Nanobody variants against a bacterial DUF3791 domain-containing protein

The nanobody covers a mostly helical surface of a bacterial DUF3791 domain-containing protein, where aromatic and other nonpolar side chains lie among acidic ones. Every structure and binding outcome here is computed, and none has been measured.

Target sequence: MIHCAEKEMDFCIFLIHKLAESWGKSTPEAYKIISDSNILDEYIIPCFDTLHTLGAEYLVEDVTEFVREKGVAL

Starting nanobody: EVQLVESGGGLVQPGGSLTLSCAASGFSVKRSLVAWYRQAPGKKRELVAGVGPAGNPYYMDSVKGRFTISRDNAKNSVYLQMNSLRAEDTAVYYCAAQELGPNPPEYWGQGTLVTVSS

Predicted complex (target, then binder):
């Protein structure tokens, strides 16, 4: 129970930091981008079971391209 | 009605090749997480490869370099090209898809059998 919620939160925090690093932005900016684009709520969180098993480099590339497809300049 | 239909399984010799197809209806593969899983007798179902909503492929280490996943949005289908097949690749292969959304349903096909044997 507590471990499942903690692991999802840890994964999201980890991924947001990696996205921020890749995009040259602050972590609050990266969070706002994926939150406003609905990628966090409609992809990252719901697909945690699959996504958390994948490497950080793939995740950053995948989310970055998805954000760009939504029309966000990075 | 939502359906995922796998095809292309069969008997093949070690070192051989097969192409699996996953045809989707009732939803779009373009904005979905689509993945291939496999389950050998007596073992847990395991992730093999998949393609994210942006069309980026990913592979488990056991198949990387041998398998290639691709997506054809016009045919609403995903393909798994399997090369250099080994006996340990013998399994029922399942296509699974998860639409994007806050509580997305997950869809599974019925599976297609791949047997790699001399």
């Amino acid at each position: 129970m507590i471990h499942c919620a903690e692991k999802e939160m840890d994964f999201c925090i980890f991924l947001i930091h990696k996205l921020a690093e890749s995009w040259g932005k602050s972590t609050p900016e990266a969070y706002k981008i994926i939150s406003d684009s609905n990628i966090l709520d409609e992809y990252i969180i719901p697909c945690f079971d699959t996504l958390h098993t994948l490497g950080a480099e793939y995740l950053v590339e995948d989310v970055t391209e998805f954000v760009r497809e939504k029309g966000v300049a990075l | 009605e939502v359906q995922l239909v796998e095809s292309g399984g069969g008997l093949v010799q070690p070192g051989g090749s097969l192409t699996l197809s996953c045809a989707a209806s009732g939803f779009s593969v373009k904005r979905s997480l689509v993945a291939w899983y496999r389950q050998a007798p007596g073992k847990k179902r395991e992730l093999v490869a998949g393609v994210g909503p942006a069309g980026n492929p990913y592979y488990m280490d056991s198949v990387k370099g041998r398998f290639t996943i691709s997506r054809d949005n016009a045919k609403n289908s995903v393909y798994l090209q399997m090369n250099s097949l080994r006996a340990e690749d013998t399994a029922v292969y399942y296509c699974a898809a998860q639409e994007l959304g806050p509580n997305p349903p997950e869809y599974w096909g019925q599976g297609t059998l791949v047997t790699v044997s001399s």

Residues are numbered sequentially along each chain, not by an antibody scheme. At the start, the binder's CDR1 rests on target C47 and T50, CDR2 lies across target Y43, L54, Y58, E65 and F66, and CDR3 meets target E42, Y43, P46, C47 and F66. Each variant changes the running best binder, initially the starting nanobody.

What does N56T do in CDR2?

Prediction: The variant scores level with the start and is set aside. Asparagine touches target Y58 and E65, with a backbone hydrogen bond to the former. Threonine touches target Y58, E61 and D62 and bonds to D62 instead, apparently an even trade.

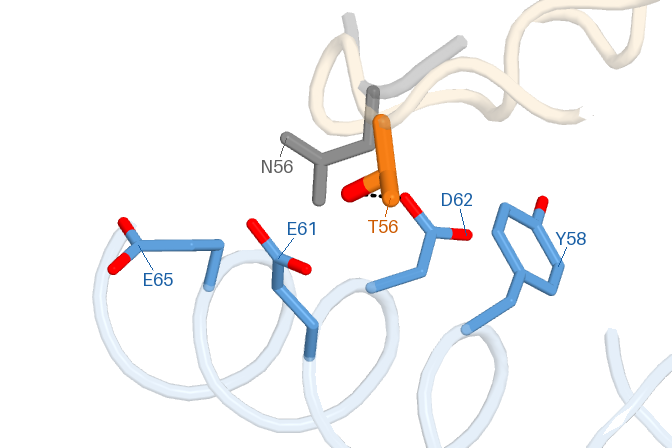
N56T, with the old side chain in gray, the new one in orange, and target Y58, E61, D62 and E65 in blue. These views use one predicted model apiece and draw its polar contacts as dashes; the description keeps to bonds found in a majority of the models.

How does P53R, also in CDR2, fare?

Prediction: The modelled interaction gets weaker, so proline stays. Its ring lies against target Y43 and F66, whereas the arginine variant cannot be placed reliably. A long, charged side chain probably suits this aromatic patch poorly.

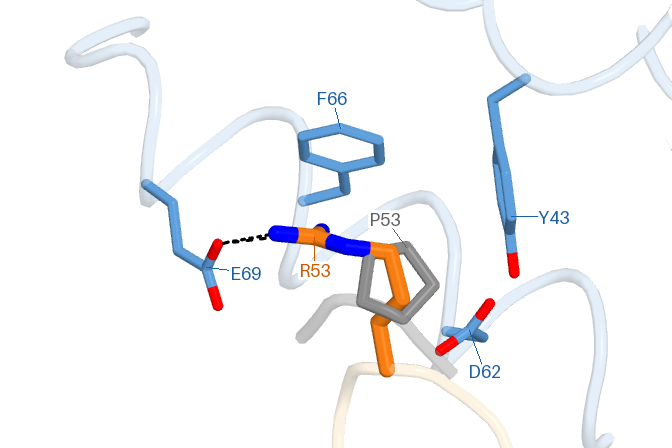
P53R beside target Y43, D62, F66 and E69.

What follows from Q98W in CDR3?

Prediction: This is a poorer predicted binder than the start. Glutamine hydrogen-bonds to the backbone of target P46 and touches C47. Tryptophan's placement is uncertain, but it may be too bulky to preserve that bond.

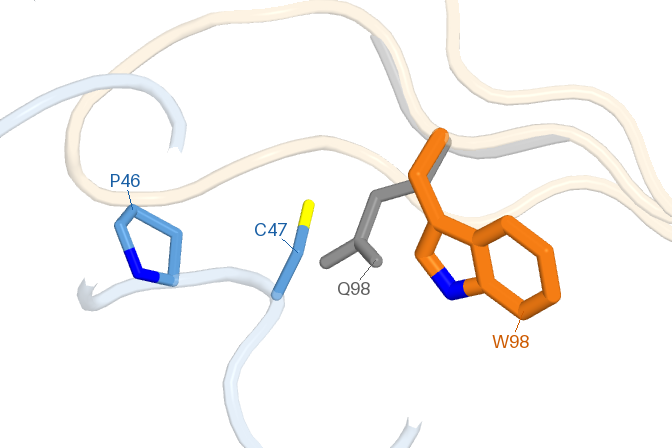
Q98W laid onto the earlier design's pose, with target P46 and C47.

What happens with P53V+A54R?

Prediction: The pair scores below the start. Binder P53 and A54 together cover target Y43, E65 and F66, and no dependable arrangement emerges for their replacements. This variant alone cannot divide the blame between them.

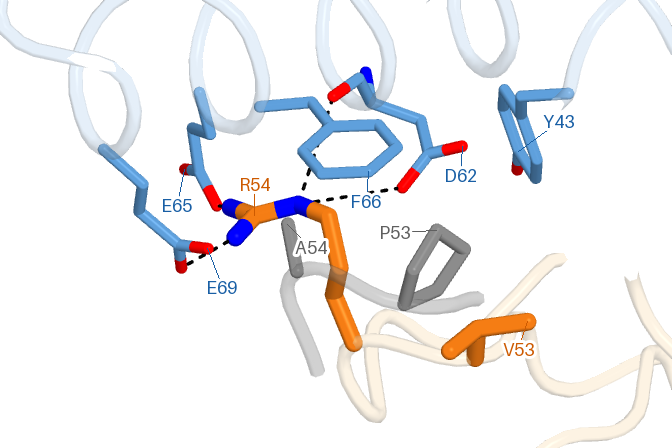
P53V+A54R near target Y43, D62, E65, F66 and E69.

How does A54F compare?

Prediction: It scores about the same, and alanine is retained. Alanine's methyl group sits by target E65 and F66. The phenylalanine has no trustworthy position, so contacts cannot explain the tie.

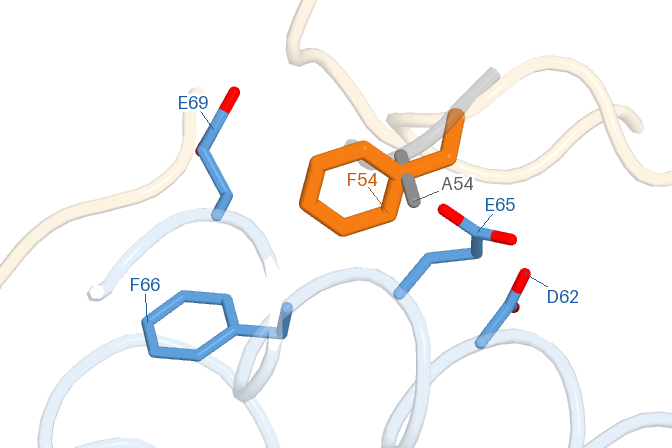
A54F with target D62, E65, F66 and E69.

What about A54R by itself?

Prediction: The modelled interface deteriorates, leaving the start as the running best. Arginine might seem a match for target E65, but alanine's contacts with E65 and F66 give way to an unresolved pose. Nearby opposite charge appears not to be enough.

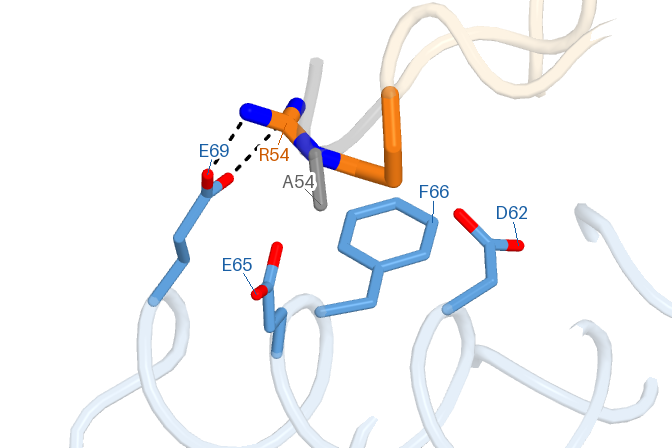
A54R with target D62, E65, F66 and E69.

What is the effect of G52L in CDR2?

Prediction: The modelled interaction gets stronger, and this variant becomes the running best. Glycine only grazes target Y43, Y58 and D62, while leucine settles against Y58 and D62, plausibly filling empty space. Binder R31 gains contact with target F66 and a salt bridge to E69, and the backbone of binder A54 bonds to target D62. In exchange, A54 leaves target E65, and binder N56 loses its bond and packing with target Y58.

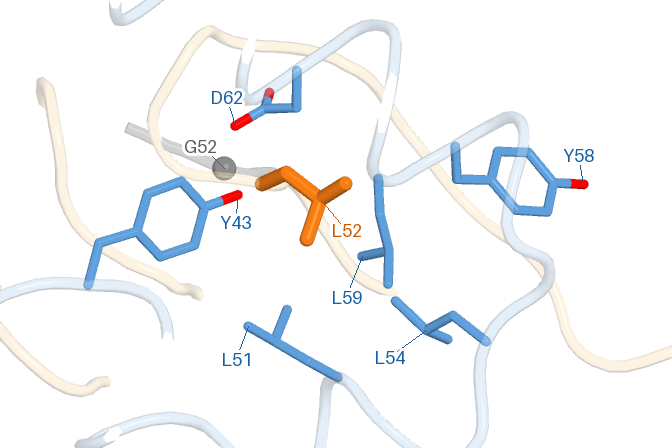
G52L among target Y43, L51, L54, Y58, L59 and D62.

With L52 in place, what does Y58F do in the binder's CDR2?

Prediction: It scores above the running best and is carried forward. Either ring lies against target L54 and Y58, so the hydroxyl seems dispensable on this nonpolar patch. A hydrogen bond also appears between binder framework residue Y37 and target T50, which may contribute.

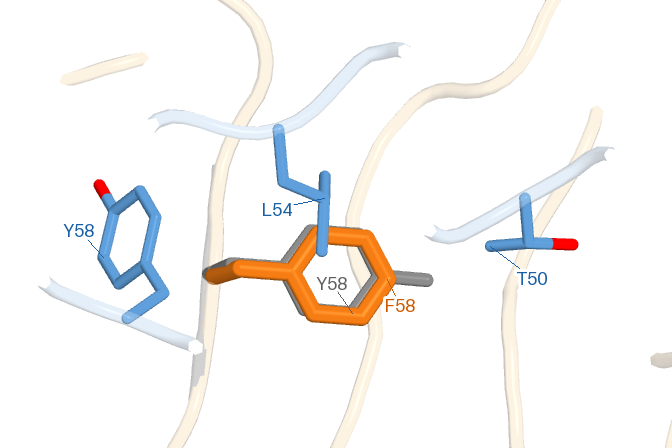
Binder Y58F facing target T50, L54 and Y58.

How does F58I fare at the same position?

Prediction: It is a far poorer predicted binder, so phenylalanine remains. Isoleucine still touches target L54 and Y58, and the contact partners alone do not explain the drop. A flat ring may cover them better than a short, branched chain.

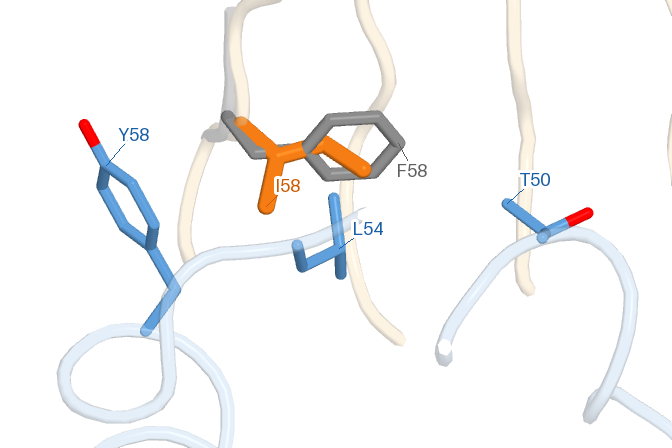
F58I facing target T50, L54 and Y58.

What does A54F do alongside L52 and F58?

Prediction: The outcome is essentially unchanged, and A54 stays. Both residues touch target D62 and bond to it through the backbone. Phenylalanine also reaches target E65, F66 and E69, but binder N56 loses a hydrogen bond to E65 and binder Q98 loses contact with target C47. The gains and losses may cancel.

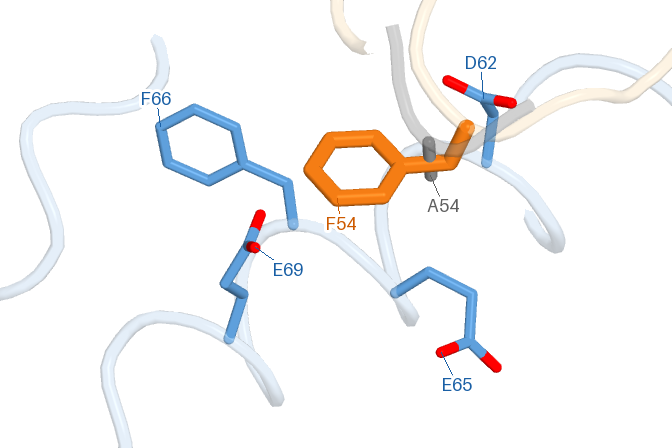
A54F beside target D62, E65, F66 and E69.

And what does N56T do in this background?

Prediction: The modelled interface improves greatly, giving a new running best. Asparagine here touches target E61 and D62 and hydrogen-bonds to D62 and E65. Threonine adds packing against target Y58 and concentrates its hydrogen bonds on D62, involving the side chain and backbone of both residues. Binder L52 now reaches target L54, and binder A54 meets target E65 and F66. Since this change was neutral in the starting nanobody, its benefit seems to depend on L52, F58 or both.

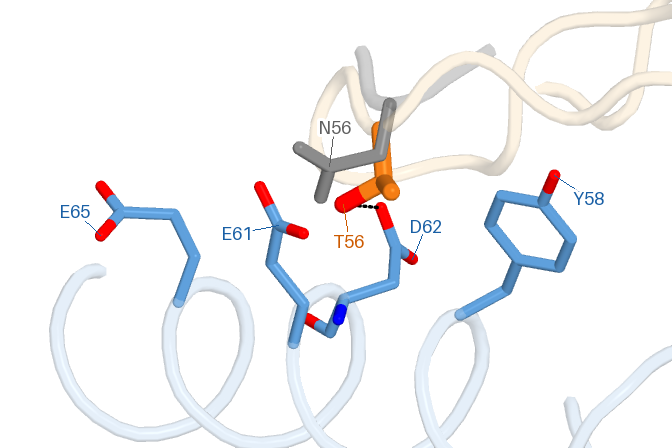
N56T beside target Y58, E61, D62 and E65.

What comes of G55F+G101K, in CDR2 and CDR3?

Prediction: The modelled interaction gets weaker, and both glycines are kept. The backbone bonds from position 55 to target D62 and from position 101 to target E42 survive, but neither side chain adds a contact, and binder T56 loses its bond to the D62 backbone. One or both loops may need glycine's flexibility.

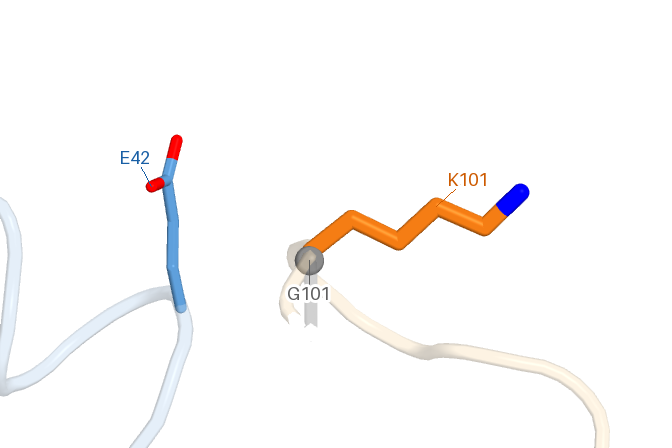
G101K next to target E42.

How does F58E compare?

Prediction: It scores far below the running best and is dropped. Phenylalanine covers target L54 and Y58, whereas the glutamate variant has no reliable pose. Losing the ring and bringing a negative charge to a nonpolar patch are likely causes.

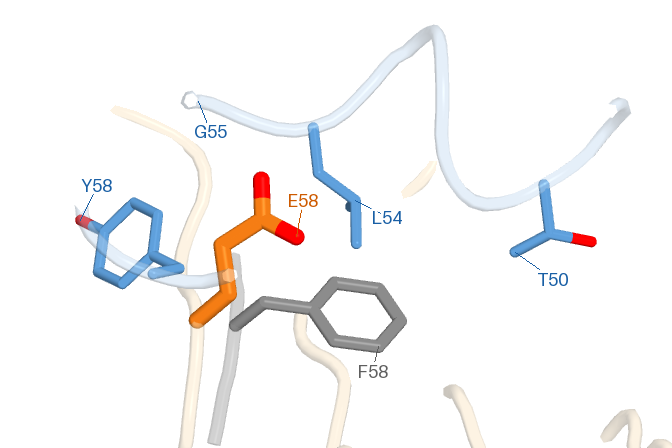
F58E near target T50, L54, G55 and Y58.

What does E106M do in CDR3?

Prediction: It makes no appreciable difference, so the running best stands. Glutamate has no consistent target contact, and methionine only brushes target T50. The salt bridge from binder R31 to target E69 disappears without evident net cost.

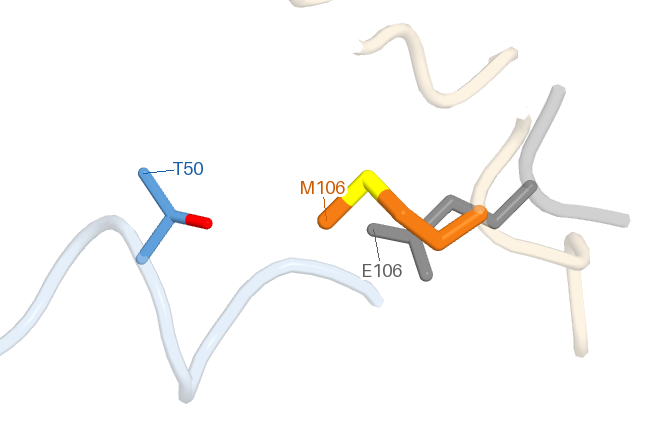
E106M near target T50.

What is the effect of P102Y in the same loop?

Prediction: This is a comparable predicted binder, and it is not adopted. Proline by now only skims target D41, E42 and P46, and tyrosine skims D41 alone, suggesting a peripheral position. Binder R31 also loses contact with target F66.

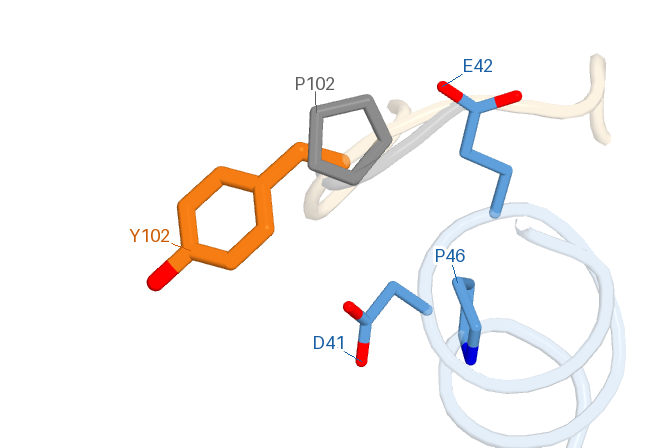
P102Y near target D41, E42 and P46.

What happens with P104S+E106M?

Prediction: The pair scores above the running best, and both changes are kept. Proline rests on target P46, which serine hardly reaches, and methionine again just brushes target T50 where glutamate had no steady partner. These contacts do not explain the gain. Because E106M alone was neutral, P104S seems necessary, perhaps by relaxing CDR3, but whether it suffices is untested.

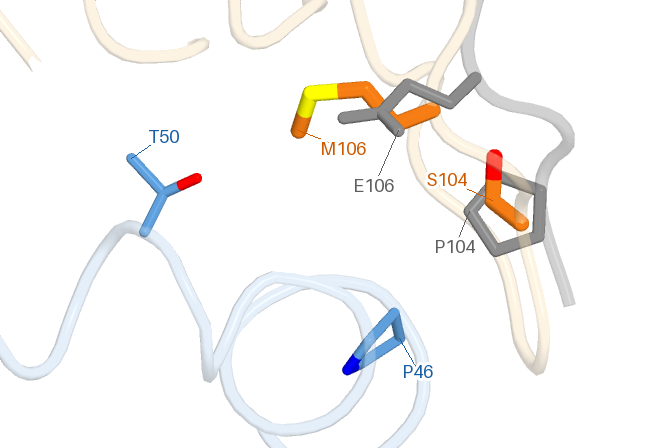
P104S+E106M with target P46 and T50.

The best design overall carries G52L+N56T+Y58F+P104S+E106M. It is a far better predicted binder than the start, and its interface is modelled with confidence.

Final sequence: EVQLVESGGGLVQPGGSLTLSCAASGFSVKRSLVAWYRQAPGKKRELVAGVLPAGTPFYMDSVKGRFTISRDNAKNSVYLQMNSLRAEDTAVYYCAAQELGPNSPMYWGQGTLVTVSS

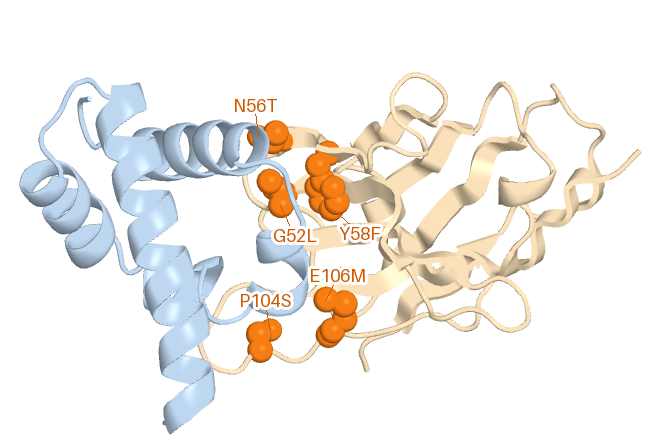
The final complex, with the target in pale blue, the binder in pale orange, and side chains that differ from the start as orange spheres.

Against this target, the predictions favor a CDR2 fitted closely around target L54, Y58 and D62. That means leucine at binder position 52, phenylalanine at 58 and, in their company, threonine at 56, which joins the backbones of binder A54 and G55 in hydrogen-bonding to D62. Nonpolar binder P53 and L100 cover target Y43 and F66, while binder L33, Y37 and L47 meet target T50. Binder Q98 and G101 bond to the target backbone at P46 and E42. Serine at 104 with methionine at 106 is also favored, for unclear reasons.

The predictions disfavor arginine at binder 53 or 54 despite the acidic surface, tryptophan at 98, and G55F+G101K. Larger rings at 54 or 102 bring no predicted gain, and the heaviest penalties come from replacing the ring at binder 58 with isoleucine or glutamate.